# Reading a minibinder's interface, swap by swap

The starting design is a helical minibinder of 74 residues that lays its first two helices against a bacterial DUF6036 domain-containing protein.

Target: MDRSEMIQYLTALSEILAARGIKGELYLVGGAAMALAYDARRSTRDIDAVFAPKDEVYRAAREVAAQFDLPDAWLNDAVKGFLAGPDPEATSVLDLAGLRVLAASPRYMLAMKLLAARREDEADIRFLLRHLQIRDVDEALQAVLDVYPEAQILPRTRYIVEEILLAPGGTG

Starting design: DDDDDDERNARILSAMEQFHELRDRYPDQMSNFTSATAFWLLVQFDDDDDEDDEEIFEELEELLEELEERFRQQ

Computed backbone of the complex, before any changes:
Amino acid sequence: MDRSEMIQYLTALSEILAARGIKGELYLVGGAAMALAYDARRSTRDIDAVFAPKDEVYRAAREVAAQFDLPDAWLNDAVKGFLAGPDPEATSVLDLAGLRVLAASPRYMLAMKLLAARREDEADIRFLLRHLQIRDVDEALQAVLDVYPEAQILPRTRYIVEEILLAPGGTG
Amino acid sequence: DDDDDDERNARILSAMEQFHELRDRYPDQMSNFTSATAFWLLVQFDDDDDEDDEEIFEELEELLEELEERFRQQ
Repeated sequence: MDRSEMIQYLTALSEILAARGIKGELYLVGGAAMALAYDARRSTRDIDAVFAPKDEVYRAAREVAAQFDLPDAWLNDAVKGFLAGPDPEATSVLDLAGLRVLAASPRYMLAMKLLAARREDEADIRFLLRHLQIRDVDEALQAVLDVYPEAQILPRTRYIVEEILLAPGGTG
Repeated sequence: DDDDDDERNARILSAMEQFHELRDRYPDQMSNFTSATAFWLLVQFDDDDDEDDEEIFEELEELLEELEERFRQQ
């Protein structure tokens, strides 16, 4: 789904919640946050988020899925287990009648992606480092330490940061 | 069991309503840190199935009540 599709589906979600007298809050991460808040992706497969009230949002999301012929997991909170605390620098993306939508701050999203240390995230990590103007390996690792305990940080996190920042043309 | 789920859902819906009402009524006084903290507690309570739920919800209720009182006095 592209940016306009994501907005269309989140708007439909908001309409359903508002009709029920509910206003939800939704915190985007992953590809949806990169696309909607930072224009750093053209599309994503699904919307990874944390949201409340969980049961009401999921129930409305199933109605949106039926309306637009979407997969059941088009909106999901599987990422919730990787979040370690509040994000006061989250960016407002949409504020609709039934739904307020925020995106993870660039520094928090960098921390999540570096902790996961996945090959598929390298392009996002490069974008986030450039966006934050982080050129120092220790500064990048500090973003992770600001969110996660040092004991959770794997050696491969440092290797990924070093590969990106110390390679020719890796800084911007 | 069903009665417990209904009561818990009503509590989360009430807390969500209060959260958004405070933000709408007092937009200049609701800091980003406070808003993020309240949302985090809402998510933790809503994530549920744990005997710690009541402690998390009491913290959330106390935060929301304190904010309303503080903001109203200004």

Binder helix 1 runs over target residues I22 to E25 and the patch around P53. Helix 2 sets F39 against the target's strands and W40 along its loop from L83 to P86. All structures and outcomes here come from computational prediction, and none reflects a binding measurement.

Every swap is in the binder. Each mutant is built from and compared with the working design, the best one so far.

## M16D/F39N

Q: M16 rests on target G24, A52 and P53, and F39 on target E25, Y27, V50 and F51. What happens when both turn polar?

A: The predicted loss is large, and the binder finds no reliable placement. Short polar side chains probably cannot cover these mostly nonpolar surfaces. The starting design stays.

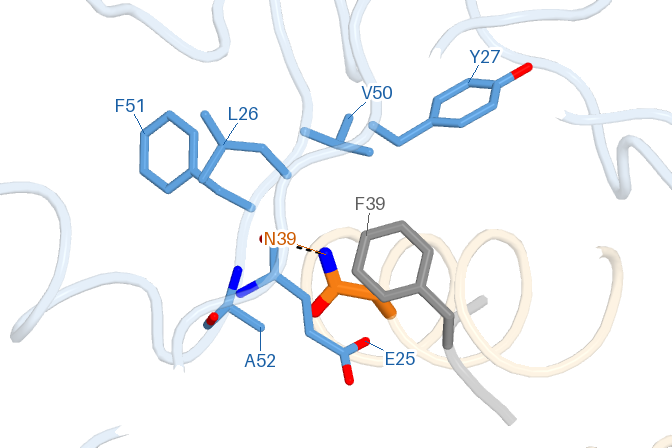
F39N near target E25, Y27, V50 and F51, with the old side chain gray, the new one orange and target residues blue. The close-ups each come from a single predicted structure, whose polar contacts are dashed; the discussion ignores those that don't recur across predictions.

## L13N/R23V

Q: In helix 1, L13 touches target I22 and P53, while R23 forms a salt bridge with target E25 and leans on R100. Can smaller residues serve?

A: This mutant comes out behind in the prediction. N13 and V23 only graze the target, and the salt bridge disappears. Lost packing, lost charge pairing or both could be responsible.

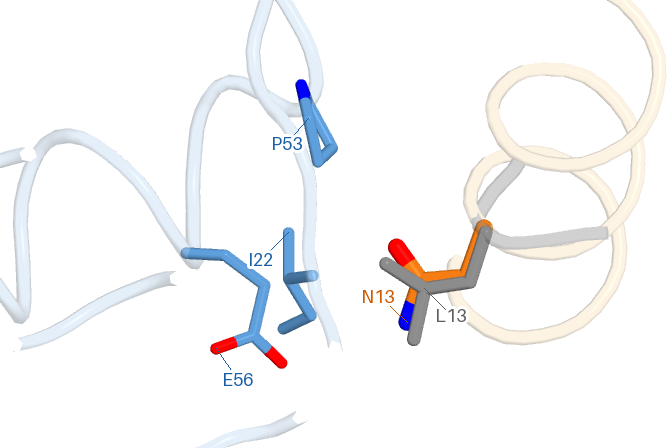
L13N beside target I22, P53 and E56.

## R23K/N32D/A36Y

Q: R23 pairs with target E25. In helix 2, N32 brushes target P88, and A36 sits against target D87 and P88. How do these swaps fare?

A: Predicted affinity is far lower, with no convincing arrangement of the complex. Tyrosine may be too bulky for alanine's place, though the other swaps could contribute.

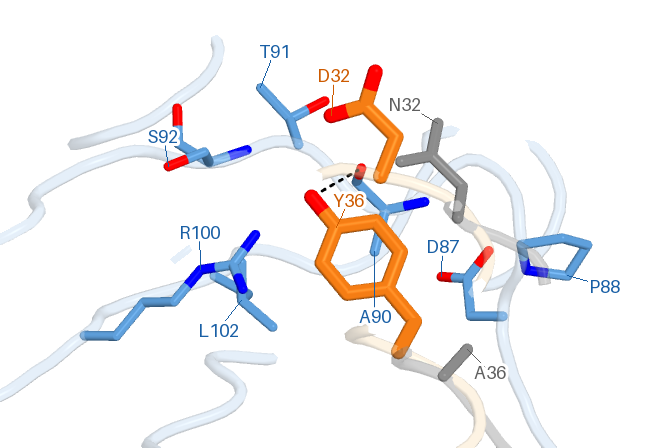
A36Y and N32D near target D87, P88 and R100.

## H20S/F39M

Q: H20, in helix 1, touches target K23 and E25 and hydrogen-bonds to the K23 backbone. F39 covers the strands. Can serine and methionine stand in?

A: The pair is predicted to be very harmful, leaving the pose uncertain. Serine may lack histidine's reach, and methionine, although nonpolar, offers no flat ring.

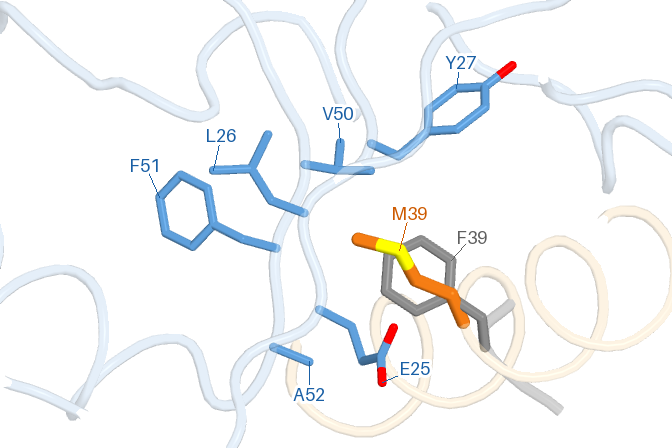
F39M against target E25, Y27, V50 and F51.

## L13R/M16V

Q: L13 and M16 share target P53, with L13 also on I22 and M16 on G24 and A52. What do arginine and valine bring?

A: The swaps are predicted to be harmless but no better, and are not kept. R13 retains leucine's contacts and adds a salt bridge to target E56, while V16 loses target G24. These effects may offset each other.

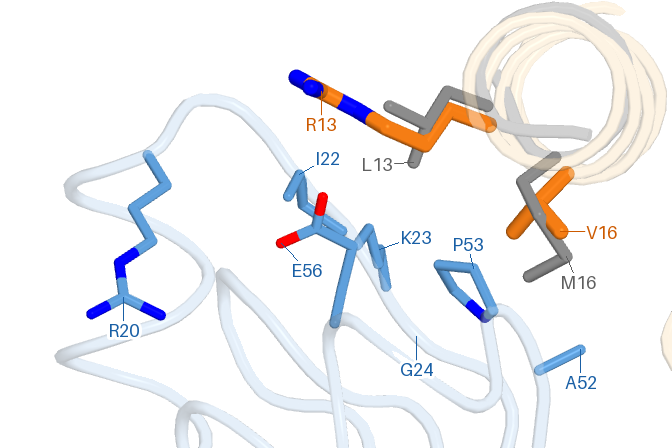
M16V and L13R around target I22, A52, P53 and E56.

## S35T/F39R/D46R

Q: Along helix 2, S35 skims target R100, F39 lies on the strands, and D46 touches target P53 and hydrogen-bonds to the K54 backbone. Does positive charge suit this face?

A: The result is a large predicted loss, without a dependable pose. Arginine may be costly to bury at 39, or be repelled by target K54 at 46.

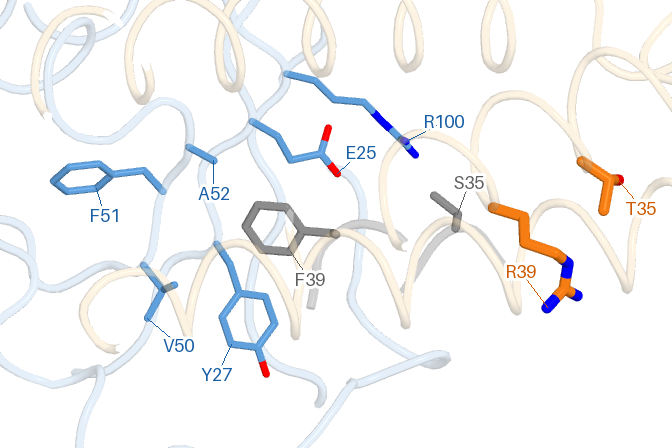
F39R and S35T, laid onto the earlier design's pose, near target E25, Y27, V50 and R100.

## A36L/T37Y/F39R

Q: A36 meets target D87 and P88, T37 grazes target P86, and F39 sits by target Y27. What if all three grow?

A: The mutant falls far behind in the prediction, and its placement is unresolved. Crowding at the target loop and loss of the F39 ring are both plausible causes.

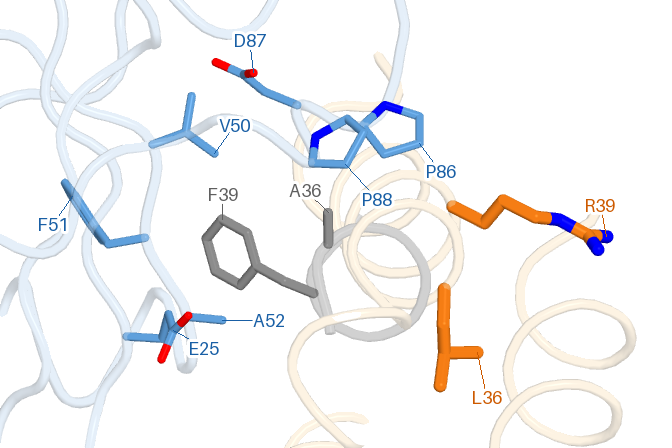
F39R and A36L, laid onto the earlier design's pose, near target E25, V50, D87 and P88.

## N9K/F33Q

Q: N9, in helix 1, hydrogen-bonds to target E56, and F33, in helix 2, rests on target P88. How do lysine and glutamine compare?

A: They give a predicted gain, and this becomes the working design. K9 forms a salt bridge with target D55, despite the like charge of nearby R59, and Q33 still touches P88. The charge pair may help, but neither swap is tested alone.

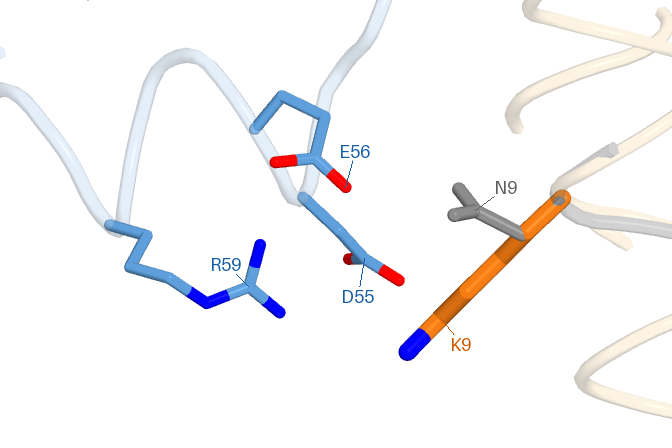
N9K among target D55, E56 and R59.

## F39D/D47E

Q: F39 covers target E25, Y27 and V50, while D47, in a binder loop, pairs with target K80. What follows from these acidic replacements?

A: They are predicted to destabilize the complex greatly. E47 preserves the K80 bridge. D39 pairs with target R100 but sits near the negative E25 and gives up the ring's packing, which is probably the larger problem.

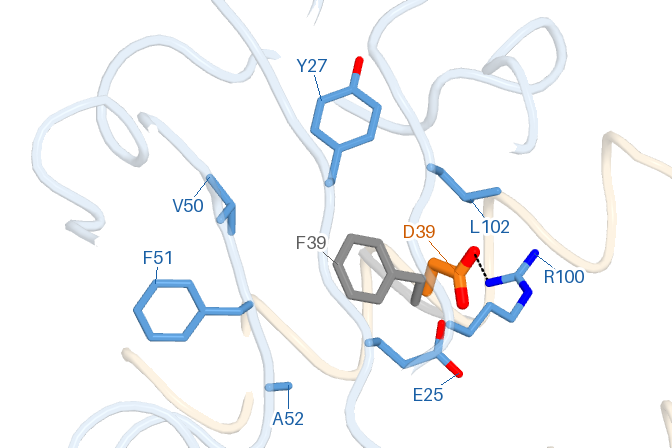
F39D near target E25, Y27, V50 and R100.

## F39I/D46I/D47S

Q: F39 lies on the strands, D46 holds the backbone of target K54, and D47 bridges to target K80. Can isoleucines and a serine take over?

A: Predicted affinity is much lower, and no clear pose emerges. Removing both carboxylates likely loosens this end of helix 2, while branched isoleucine may imitate the ring poorly.

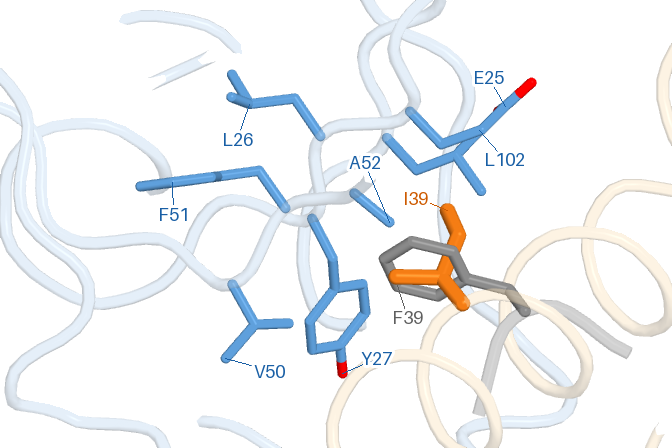
F39I beside target E25, Y27, V50 and F51.

## I12F/L13Q/N32D

Q: In helix 1, I12 touches target P53, and L13 touches target I22, P53 and E56. N32 only brushes target P88. Where does this mutant land?

A: It lands far behind in the prediction. F12 stays on P53 and D32 remains marginal, but Q13 makes no lasting contact, and binder M16 loses target G24 and P53. The nonpolar cluster of helix 1 seems to loosen.

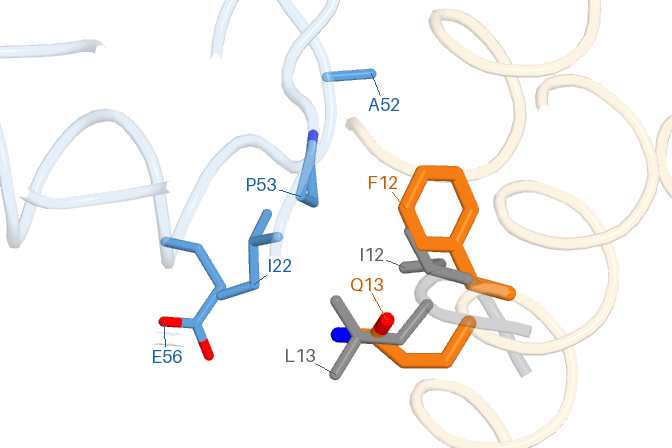
L13Q and I12F around target I22, P53 and E56.

## K9E/M16Y/A36L

Q: K9 pairs with target D55, M16 covers target G24, A52 and P53, and A36 meets target P86 to P88. What do a reversed charge and added bulk do?

A: They bring a large predicted loss and no trustworthy pose. E9 may repel D55, and either larger residue could hold the helices off the surface.

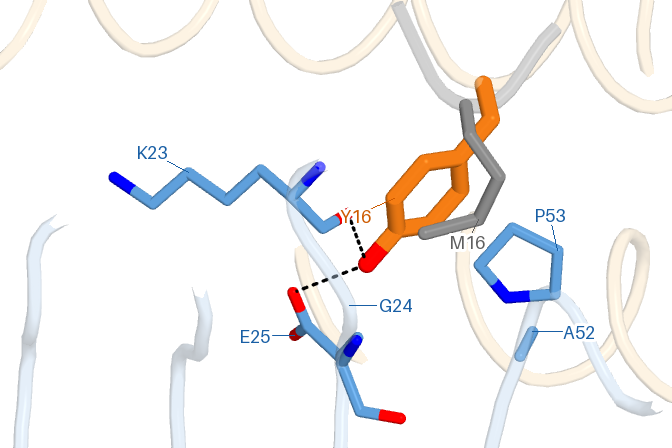
M16Y near target G24, A52 and P53.

## R8L/A36S/F39Y

Q: R8, in helix 1, skims target D55, A36 lies on target P86 to P88, and F39 on target E25, Y27 and V50. What comes of a leucine and two added hydroxyls?

A: Predicted affinity is lower. L8 has no steady partner, and S36 keeps only P88. Y39 hydrogen-bonds to the target backbone at L26 and Y27 and trades V50 for L102. The new bonds apparently do not repay the altered packing.

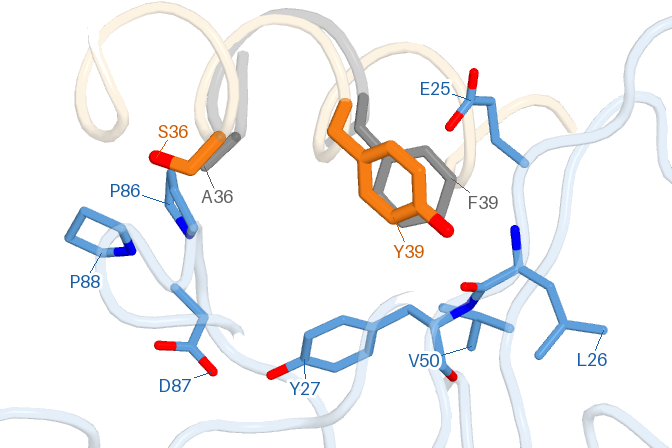
F39Y and A36S with target L26, Y27, V50 and P88.

## E21D/L42A/Q73A

Q: E21, L42 and Q73, in helices 1, 2 and 3 respectively, have no lasting contact with the target. Does shortening them matter?

A: The swaps are predicted to be helpful, and all three join the working design. A42 just grazes target A52, D21 and A73 stay out of contact, and binder M16 loses target G24. The contacts do not explain this gain.

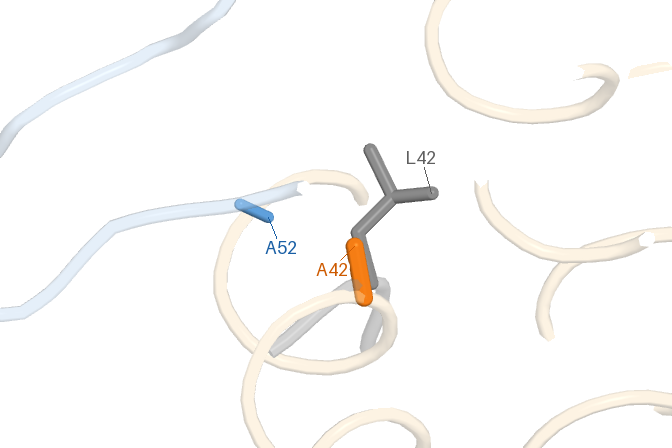
L42A beside target A52.

## K9M/H20R/A36L

Q: K9 leans on target D55, H20 hydrogen-bonds to the target backbone at K23 and G24, and A36 faces target P86 to P88. How are these replacements received?

A: They are predicted to destabilize the complex severely, and the binder has no settled position. Every mutant with a bulky residue at 36 has fared this way, which suggests crowding, although other swaps always accompany it.

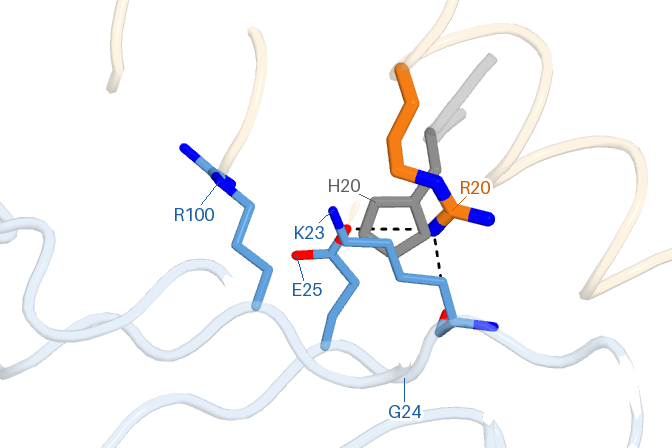
H20R near target K23, G24, E25 and R100.

## R23K/Q33F

Q: R23 bridges to target E25 and lies against R100, and Q33 touches target P88. What if lysine supplies the charge and the original phenylalanine returns?

A: The predicted loss is large. Binder K23 and F33 keep the same partners, and only N32's contact with target P88 goes, so the contacts explain little. A preference for glutamine at 33 would fit N9K/F33Q too, but arginine at 23 may matter as well.

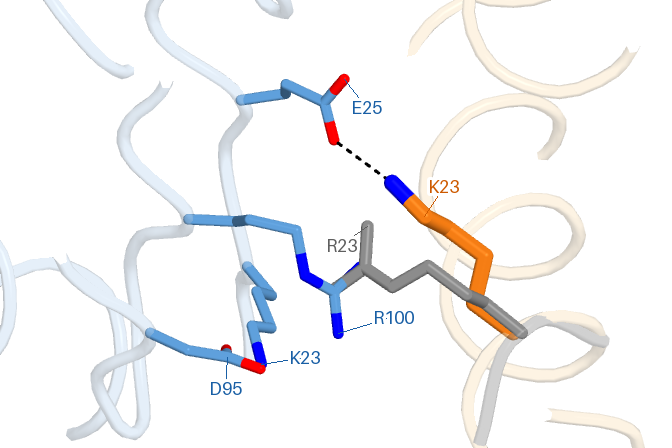
R23K near target E25, D95 and R100.

## D6A/H20W/W40Y

Q: D6, in helix 1, has no steady partner, H20 contacts target K23 to E25, and W40 lines target L83 to P86. What do alanine and different rings change?

A: Predicted affinity is about level, so the working design stands. A6 stays free, and Y40 covers the same loop. W20 keeps the target G24 hydrogen bond and reaches A97 to R100, perhaps balancing contacts lost elsewhere on helix 1.

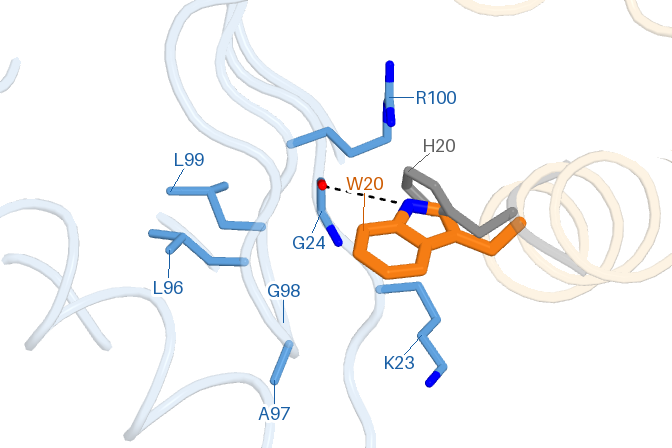
H20W among target K23, G24 and A97 to R100.

## L13A/A36S/F39L

Q: L13 touches target I22, P53 and E56, A36 meets target P86 to P88, and F39 spans target E25, Y27, V50 and F51. Will alanine, serine and leucine do?

A: The mutant comes out far behind in the prediction. A13 scarcely reaches P53, S36 touches only D87 and hydrogen-bonds to its backbone, and L39 trades target V50 for A52. Thinner nonpolar packing is a likely cause.

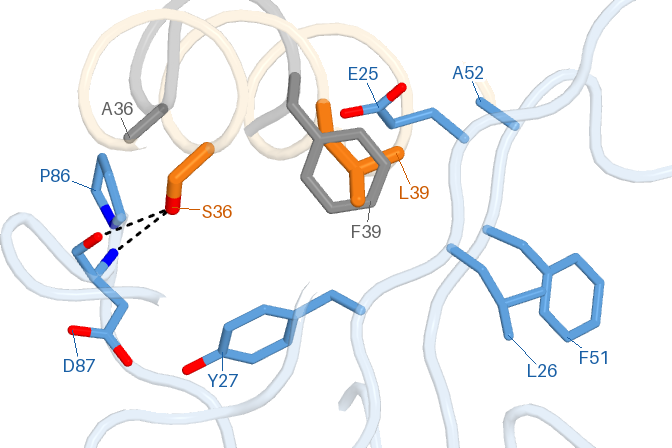
F39L and A36S with target Y27, F51, A52 and D87.

## What this target wants

The best design carries N9K/F33Q and E21D/L42A/Q73A. It comes out far ahead of the start in the prediction, with a confidently modelled interface.

Final design: DDDDDDERKARILSAMEQFHDLRDRYPDQMSNQTSATAFWLAVQFDDDDDEDDEEIFEELEELLEELEERFRAQ

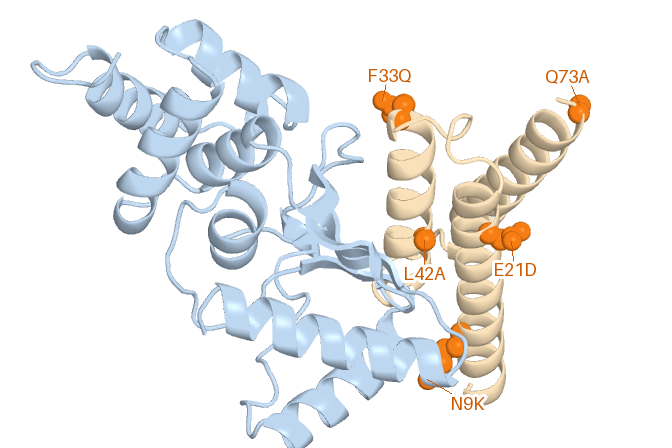
The final complex, with the target pale blue, the binder pale orange and side chains that differ from the start as orange spheres.

Because swaps always come in groups, preferences at single positions are inferences. The predictions favor a nonpolar center: phenylalanine at binder position 39 on the target's strands, a small alanine at 36 against the target loop, and an aromatic ring at 40. Around target P53, they favor nonpolar packing from binder positions 12, 13 and 16, where arginine's long stem can apparently replace leucine at 13.

At the rim, they favor keeping binder R23 by target E25, D46 on the backbone of target K54, and D47 by target K80. Position 20 suits a ring that can hydrogen-bond, histidine or tryptophan. Lysine at 9, near target D55, is favored together with glutamine at 33.

The predictions argue against replacing F39, adding bulk at 36, putting alanine or an amide at 13, and disturbing the rim's charged contacts. Even a mutant that keeps its charges and nearly all its contacts can show a large predicted loss.